# Nanobody binder against a Bacteroidales glycosyltransferase family 4 protein

This site poses a mixed problem: a greasy patch lies on target helices studded with both acidic and basic residues. A binder has to cover the patch without burying charge badly and find partners for the charged rim. The target is a glycosyltransferase family 4 protein from Bacteroidales, and the binder is a nanobody. No one measured binding here: the structures and the effects of every change are computed by a prediction model.

Target sequence: MIEGVGFSSKSEVLYLGVRKKKIVNPNLKKTLDIPKGVVVLTTIGFNIRIKGFDILVKSIQSLMDSNRLKNDIIVLVIGISENSEDSNSLRQLIAEAGLNRKIMSLGIRNDINDILNISDIYLQPSRTEGLSLSIMEALNYSLPVIGTRVGGIPEIVHEGENGYLFEKENVEELSDRIEILVNNREVREMMGRKSKVISSRFTLANGVEKLASIYHQTN

Starting nanobody: QVQLVESGGGLVQAGDSLTLSCAASGRTFRIQSMGWFRQHPGKEREFVASIIWSDGSTYYADSVKGRFTISRDDVKNMVYLQMNSLKPEDTAVYYCAAAYLKLAVEEAKYYVYWGQGTQVTVSS

Co-folded model of the target and the binder:
């Protein structure tokens, strides 16, 4: 579950409220039938086009087709309502790519903390983004992040330090970044530690100052 | 796939200077930093120097600080190690290495690509 306030103009205040929650289900991998040794990639978003889940599906397909990964993967997609047109479209995209066994759309969840706790890499392939609360929460769970060079993402994803940036729509770049982190555990663990350091800089007080700055720029 | 090829090794006298070169080819856009390691006979590789590709920041092992200089050429994808005031203790196989991290790391486990090595021998 992402802690925060979901208003458009007040979403920037959510820097203040993002914090790590207690882990409730220590057996979540077993519940989701995720084998040991599988690298778990997670992305959170409410809309396929805005959050770039179509680009993500294509990138995973490219990785499977080219057999470049040294480790098996599972991708968890959270936030697309199960009764929505987007849910049907996402299921169709996954099936057409032959990825039913690699990409799990879990719908809207209230256990985001448990999901991030079992994750190894966070993905944000958005075409547009303000300041992402989902990335901030992922940083708090010590996850390396691969995100697009759009909006506020470059402010909290520092290329080569806590993750990678790629150009929106660029399937090949996303695949390359995923390959690096999936194949190199030492790299992703070091980047995860840097993510945690970055997350500590966004306290409630620092978040208020950041929101005020952004608000004045957009008004 | 990134390939690294070292050159410039050889036999020199104590007090001499020598420049090692490392050419990177292939999918080099993934490289965030490069470094030099060396391996004395019967020992593990030890860190010599590293450079952050994007900003040129450099880092050195204490044993070479002040004598060795690492530099880069972004356009040619080259990294250099200028070794001055060489000592017999600098005798080793020198390896170029590349990492996916934009961080000053001295441990070999963070370097993903390695050259074949070039021998440097410093006679007394």
């Amino acid at each position: 579950m992402i802690e925060g306030v979901g208003f458009s103009s007040k979403s920037e205040v959510l820097y203040l409220g993002v914090r790590k929650k207690k882990i409730v289900n220590p057996n979540l991998k077993k519940t989701l039938d995720i084998p040991k040794g599988v690298v778990v990639l997670t992305t959170i978003g409410f809309n396929i086009r805005i959050k770039g889940f179509d680009i993500l599906v294509k990138s995973i397909q490219s990785l499977m087709d080219s057999n470049r990964l040294k480790n098996d993967i599972i991708v968890l997609v959270i936030g697309i309502s199960e009764n929505s047109e987007d849910s049907n479209s996402l299921r169709q995209l996954i099936a057409e790519a032959g990825l039913n066994r690699k990409i799990m759309s879990l719908g809207i969840r209230n256990d985001i903390n448990d999901i991030l706790n079992i994750s190894d890499i966070y993905l944000q392939p958005s075409r547009t983004e303000g300041l992402s609360l989902s990335i901030m929460e992922a940083l708090n769970y010590s996850l390396p992040v691969i995100g697009t060079r759009v909006g506020g993402i470059p402010e909290i994803v520092h290329e080569g330090e806590n993750g990678y940036l790629f150009e929106k729509e660029n399937v090949e770049e996303l695949s390359d970044r995923i390959e690096i982190l999936v194949n190199n555990r030492e790299v992703r663990e070091m980047m995860g530690r840097k993510s945690k350091v970055i997350s500590s800089r966004f306290t409630l007080a620092n978040g208020v100052e950041k929101l005020a700055s952004i608000y004045h720029q957009t008004n | 796939q990134v390939q690294l090829v070292e050159s410039g090794g050889g036999l020199v006298q104590a007090g001499d200077s020598l420049t090692l070169s490392c050419a990177a080819s292939g999918r080099t856009f993934r490289i965030q930093s490069m470094g030099w390691f060396r391996q004395h006979p019967g020992k593990e590789r030890e860190f010599v120097a590293s450079i952050i590709w994007s900003d040129g920041s450099t880092y050195y092992a204490d044993s070479v600080k002040g004598r060795f200089t690492i530099s880069r050429d972004d356009v040619k994808n080259m990294v250099y190690l200028q070794m001055n005031s060489l000592k017999p203790e600098d005798t080793a196989v020198y390896y170029c290495a590349a990492a996916y991290l934009k961080l000053a790391v001295e441990e070999a486990k963070y370097y993903v690509y390695w050259g074949q090595g070039t021998q440097v021998t410093v006679s007394s």

Residues are numbered sequentially along each chain, not by an antibody scheme. On the target, Ile180, Val187, Met190 and Met191 formed the greasy patch. Glu173, Asp176, Arg177, Glu186, Arg193 and Lys194 supplied the helical charges, and the loop Glu159-Gly160-Glu161 lay alongside. The nanobody reached them with CDR1 and CDR3. Each step below altered the template, meaning the best design so far.

## Step 1: L103R

It was L103R that was evaluated, and the result was predicted to be a much looser binder of the target than the template. Leu103, in CDR3, had rested against the target's Glu161, Met190 and Lys194. With Arg103 the model could not place the binder reliably. A likely reason is that a positive charge suited neither Met190 nor the like-charged Lys194. The template stayed as it was.

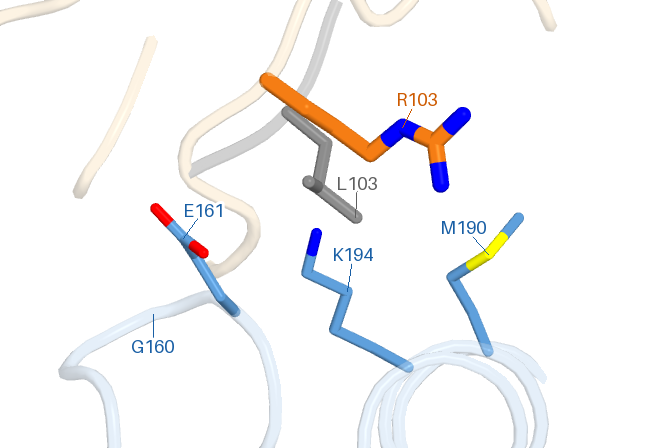
Close-up of L103R with the old side chain in gray, the new one in orange, and the target's Gly160, Glu161, Met190 and Lys194 in blue. Dashes in these pictures mark polar contacts in a single prediction; a bond that most other predictions lack is treated as absent in the text.

## Step 2: Y100F, L101S, K102H, L103N

With Y100F, L101S, K102H and L103N on the binder, affinity was predicted to be greatly decreased relative to the template. All four sit in CDR3. Tyr100 had covered the target's Ile180, Asn184 and Val187, with its backbone hydrogen-bonded to Tyr164. Leu101 had covered Val187, Met190 and Met191, and Lys102 had paired backbone to backbone with Gly160. None of these contacts could be modelled dependably afterwards. Trading two leucines for small polar residues probably hurt, but the four effects cannot be separated. The template was kept.

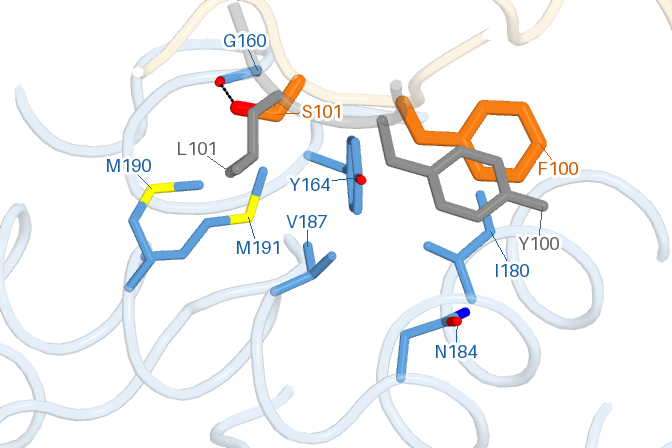
Close-up of Y100F and L101S near the target's Tyr164, Ile180, Val187, Met190 and Met191.

## Step 3: L101M

Binding to the target under L101M was predicted to be improved. Met101 still lay against the target's Met190 and Met191, though it let go of Val187, as did the neighboring Tyr100. Gln32, in CDR1, gained contact with Tyr164. Methionine kept the position nonpolar, but this exchange of contacts does not really explain the gain. L101M was carried forward into the template.

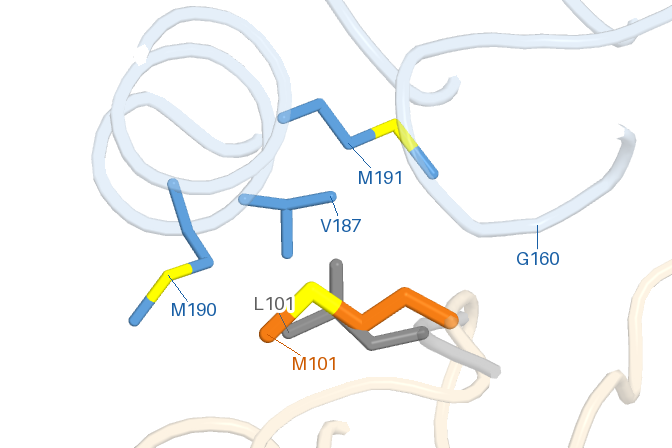
Close-up of L101M beside the target's Val187, Met190 and Met191.

## Step 4: L103Q

As a variant of the template, L103Q was predicted to be a weaker binder of the target. Gln103 kept Leu103's contacts with Met190 and Lys194, and its side chain gained a hydrogen bond to the backbone of Glu161. Met101 also touched Val187 again. The new bond apparently did not repay the cost of placing a polar side chain against Met190. Leu103 stayed.

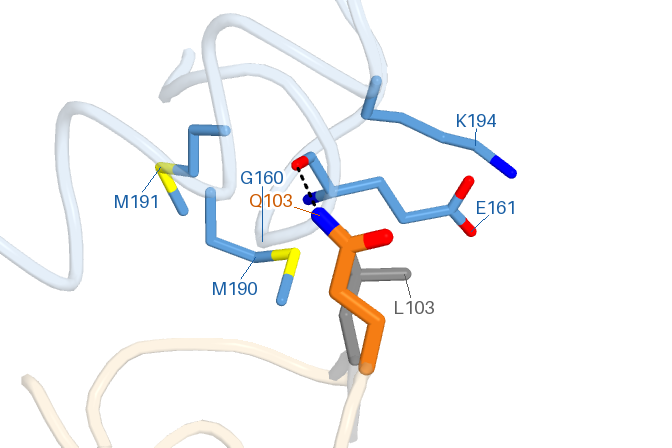
Close-up of L103Q with the target's Glu161, Met190 and Lys194.

## Step 5: Y100W, K102I, Y110R, V112L

With Y100W, K102I, Y110R and V112L, the binder likely ranked far below the template. In the template, Lys102's side chain hydrogen-bonded to the backbone of the target's Glu159, Tyr110 covered Glu186 and Met190, and Val112 met Asn184. The model found no dependable placement for the replacements. Isoleucine cannot make lysine's side-chain hydrogen bond, which may have contributed, but all four CDR3 changes came together. None was kept.

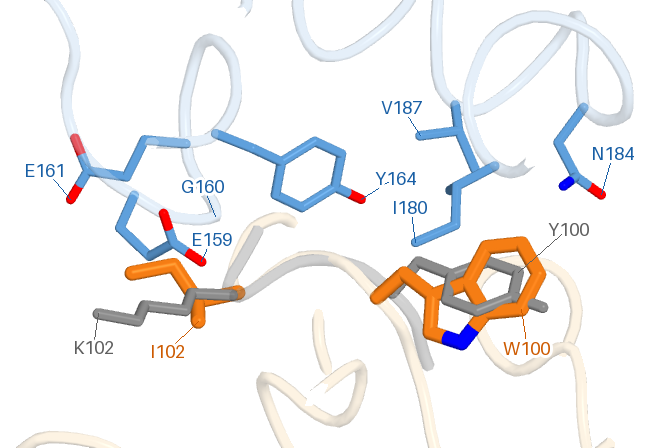
Close-up of Y100W and K102I near the target's Glu159, Gly160, Tyr164 and Ile180.

## Step 6: R27N, Y100K, M101V, L103F

The set R27N, Y100K, M101V and L103F was evaluated next, and the result was predicted to be a much looser binder than the template. Arg27, in CDR1, had formed a salt bridge with the target's Asp176 while sitting near the like-charged Arg68. The other three positions held the CDR3 contacts with the greasy patch. No trustworthy interface was modelled with the new residues. Y100K put a charge where an aromatic ring had covered Ile180, a plausible problem, though the blame cannot be divided. The template was unchanged.

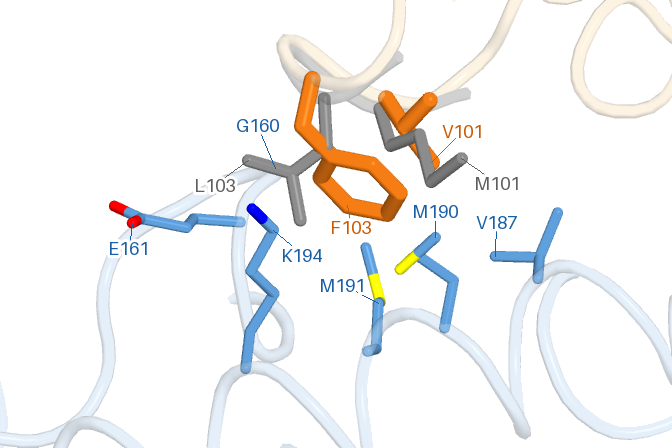
Close-up of L103F and M101V with the target's Glu161, Val187, Met190 and Met191.

## Step 7: R27Y, R30K, K109R, Y110F

With R27Y, R30K, K109R and Y110F on the binder, affinity was predicted to be decreased relative to the template. Tyr27 had no lasting target contact. Lys30 kept the salt bridge to Asp176 but lost Arg30's second one, to Glu179. In CDR3, Arg109 gained a salt bridge with Glu186, and Phe110 retained Tyr110's contacts. Leu103, however, lost Met190. Arg109 also came close to the target's Arg193, and that repulsion may have offset its gain. The contacts do not settle which change mattered most, and none was adopted.

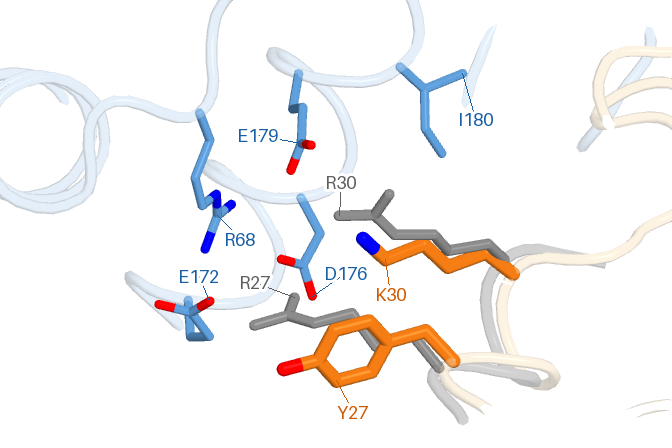
Close-up of R30K and R27Y near the target's Arg68, Asp176, Glu179 and Ile180.

## Step 8: K109A

Binding to the target under K109A was predicted to be impaired. Lys109 had only grazed the target's Glu186, and Ala109 did much the same, while Met101 lost its contact with Met191. Since this change came alone, the likeliest reading is that lysine's positive charge helped by facing the acidic Glu186. Lys109 was retained.

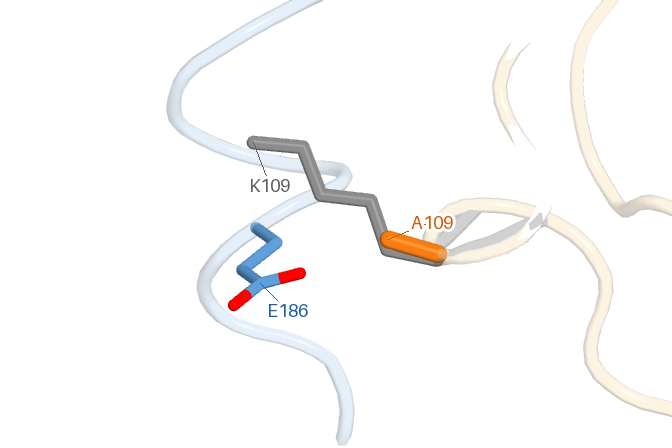
Close-up of K109A beside the target's Glu186.

## Step 9: R30K, L103I, K109I, Y110R

As a variant of the template, the combination R30K, L103I, K109I and Y110R was predicted to be a much weaker binder of the target. It altered the CDR1 arginine that paired with Asp176 and Glu179, along with three CDR3 contact positions. The modelled interface was no longer reliable. K109I again removed the positive charge facing Glu186, which may have been part of the trouble, but the individual shares are unknown. The template stood.

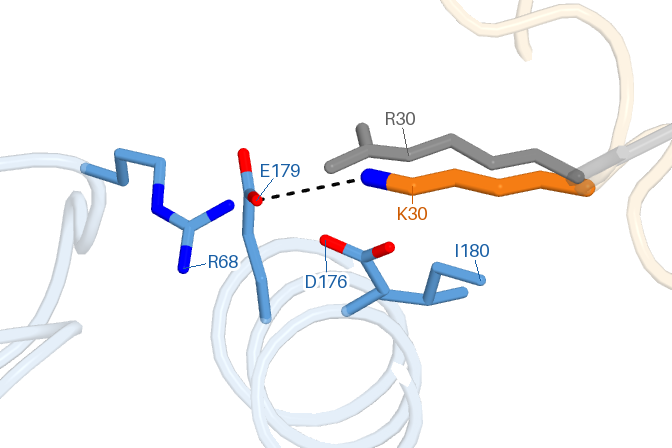
Close-up of R30K with the target's Arg68, Asp176, Glu179 and Ile180.

## Step 10: R27D, R30I, Y100W, L103G

With R27D, R30I, Y100W and L103G, the binder likely ranked far below the template. Arg27 and Arg30 had both formed salt bridges with the target's Asp176, while Tyr100 and Leu103 had covered nonpolar surface. No dependable set of contacts replaced them. R27D would have set one acid near another, so repulsion from Asp176 is a fair suspicion, though not an isolated one. All four changes were dropped.

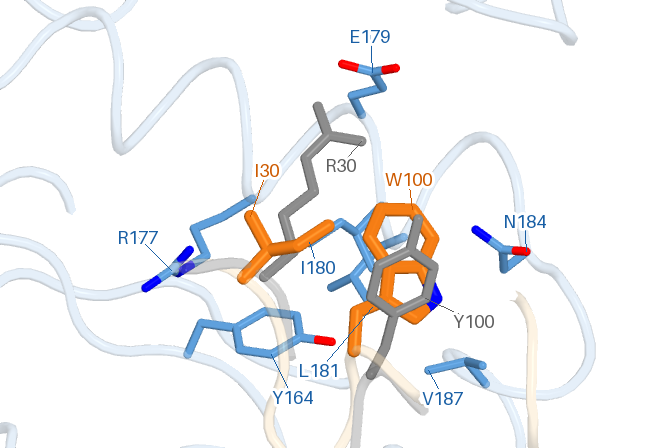
Close-up of Y100W and R30I, with the variant laid onto the earlier design's pose, near the target's Tyr164, Glu179, Ile180 and Asn184.

## Step 11: F29Y, R30K, K102W, Y110V

The set F29Y, R30K, K102W and Y110V was evaluated, and the result was predicted to be a much looser binder of the target than the template. Phe29, in CDR1, had touched Asp176. Lys102 had bonded to Glu159 and Gly160, and Tyr110 had covered Glu186 and Met190. The model settled on no credible arrangement for the new side chains. Tryptophan's bulk beside Gly160 may have been hard to fit, but the set does not isolate it. The template remained.

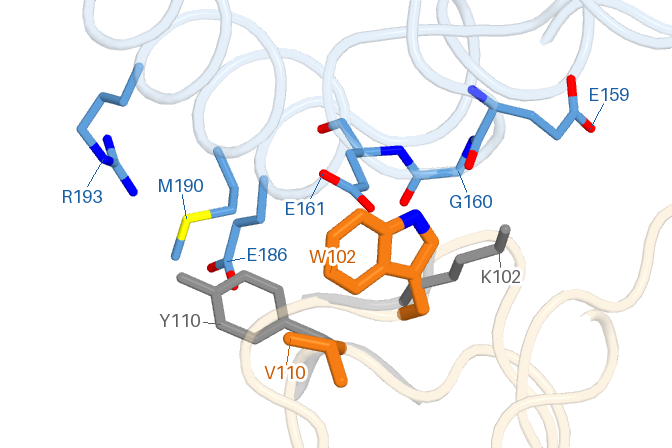
Close-up of K102W and Y110V, with the variant laid onto the earlier design's pose, near the target's Glu159, Gly160, Glu186 and Met190.

## Step 12: M101F

With M101F on the binder, affinity was predicted to be greatly decreased relative to the template. Met101 had lain against the target's Met190 and Met191, and the model could not seat Phe101 there with any confidence. Phenylalanine is also nonpolar, so its bulky, rigid ring is the more likely difficulty. Met101 was kept.

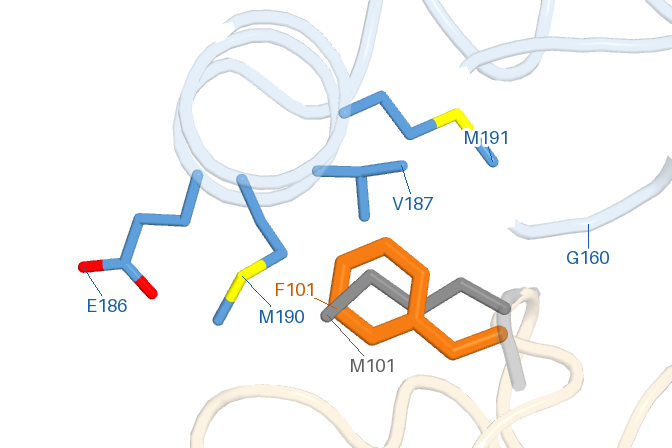
Close-up of M101F with the target's Val187, Met190 and Met191.

## Step 13: R27N, R30Y, W53V, A104E

Binding to the target under R27N, R30Y, W53V and A104E was predicted to be improved. Asn27 made no steady contact, so Arg27's salt bridge was gone. Tyr30 gave up Arg30's salt bridges but hydrogen-bonded to Asp176 and covered Arg177 and Ile180. Position 53, in CDR2, touched nothing before or after, and Glu104 lost Ala104's slight contact with Met190. Elsewhere, Met101 regained Val187, while Phe29, Gln32 and Leu103 each lost a contact. Tyrosine's mix of aromatic and polar character may suit this spot, but the gain belongs to the set. All four changes joined the template.

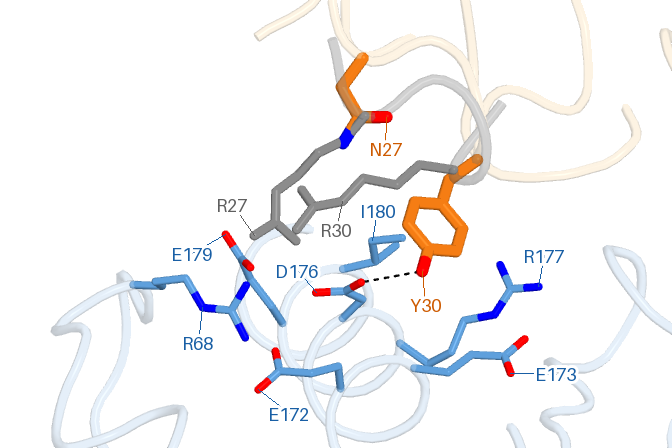
Close-up of R30Y and R27N near the target's Arg68, Asp176, Arg177 and Ile180.

## Step 14: M101L

As a variant of the template, M101L was predicted to be about as effective a binder of the target. Leu101 kept Met190 and Met191 and lost only Val187. The two side chains are both nonpolar and similar in size, which probably explains the near tie. The template kept Met101.

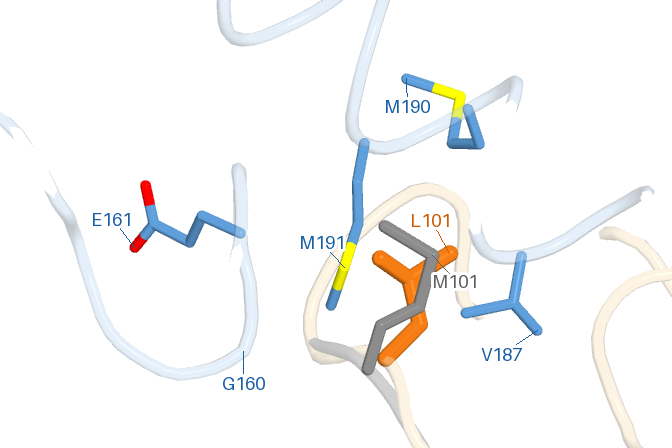
Close-up of M101L with the target's Val187, Met190 and Met191.

## Step 15: Y30G, S33A, M101L, E104G

With Y30G, S33A, M101L and E104G, the binder likely ranked below the template. Gly30 merely grazed Arg177 and Ile180, and the hydrogen bond to Asp176 disappeared. Position 33, in CDR1, had no steady contact either way. Phe29 and Leu103 gained contacts, while Lys109 lost Glu186. M101L had been neutral alone, so the missing tyrosine side chain is a stronger suspect, though not a proven one. The template was retained.

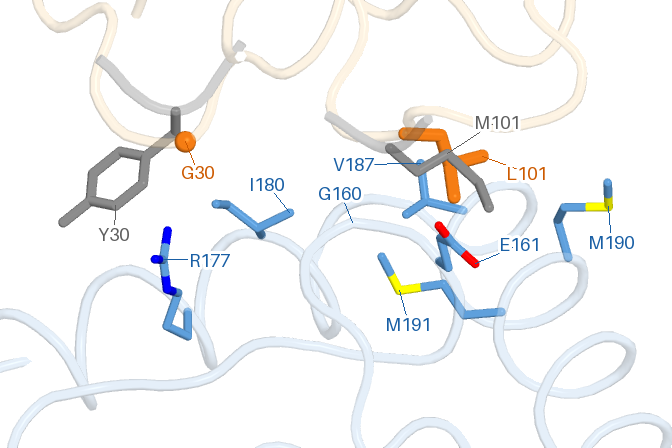
Close-up of M101L and Y30G near the target's Arg177, Ile180, Met190 and Met191.

## Step 16: F29V

It was F29V that was evaluated, and the result was predicted to be a tighter binder of the target than the template. Neither Phe29 nor Val29 made a steady contact with the target, so the interface offers no explanation. F29V was carried forward.

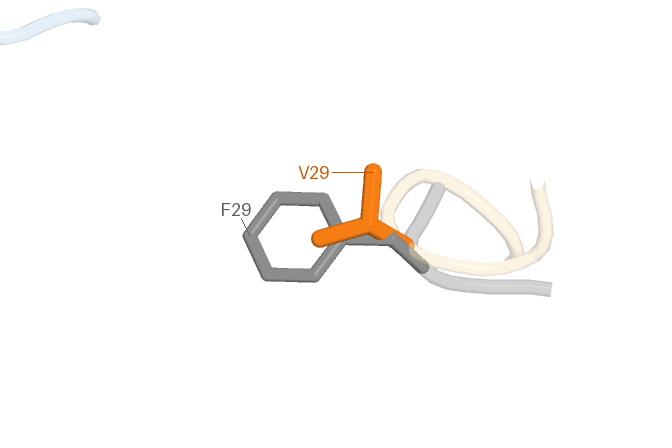
Close-up of F29V, where no target residue is close enough to be drawn.

## Step 17: V29F, Y30S, M101L, E104G

With V29F, Y30S, M101L and E104G on the binder, affinity was predicted to be decreased relative to the template. Tyr30 had covered Glu173, Asp176, Arg177 and Ile180; Ser30 kept only a hydrogen bond, now to Arg177. Leu101 matched Met101's contacts, and Gly104 lost most of Glu104's contact with Met190. Serine is probably too small to cover what tyrosine did, but V29F also reversed the previous gain. The template stood.

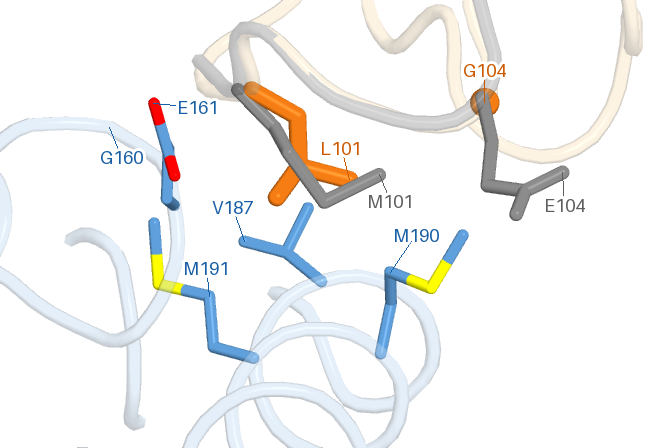
Close-up of M101L and E104G with the target's Glu161, Val187, Met190 and Met191.

## The final design

The best design was the template after F29V. It differed from the start by R27N, F29V, R30Y, W53V, L101M and A104E, and was predicted to bind far better, through a confidently modelled interface.

Final nanobody: QVQLVESGGGLVQAGDSLTLSCAASGNTVYIQSMGWFRQHPGKEREFVASIIVSDGSTYYADSVKGRFTISRDDVKNMVYLQMNSLKPEDTAVYYCAAAYMKLEVEEAKYYVYWGQGTQVTVSS

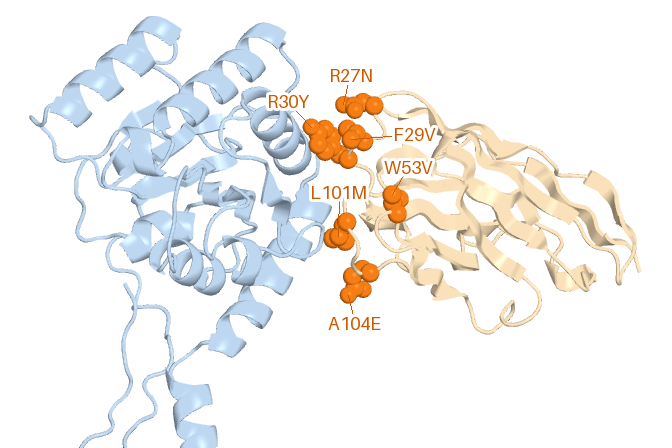
The whole final complex, with the target in pale blue, the binder in pale orange, and the side chains that differ from the start as orange spheres.

## What this target wants from a binder

The predictions favor a nonpolar CDR3 core. Position 101 wants a flexible, medium-sized side chain against Val187, Met190 and Met191: methionine or leucine served, and phenylalanine did not. Position 103 favors leucine beside Met190 and Glu161; glutamine was worse and arginine far worse, each tested alone.

Around that core, Lys109 is worth keeping opposite Glu186, since alanine alone cost predicted affinity. Tyr100, Lys102 and Tyr110 look worth keeping for their contacts with Ile180, the Glu159-Gly160 loop and Glu186-Met190, but they were only ever changed in groups, all of which fared worse.

In CDR1, tyrosine at 30 is favored for covering Ile180 and Arg177 while bonding to Asp176, though its evidence also comes from groups. Valine at 29 helped alone, for no visible reason. The separate worth of Asn27, Val53 and Glu104 remains unknown. Above all, the predictions advise against charge at 103, a bulky ring at 101, and the loss of the positive charge at 109.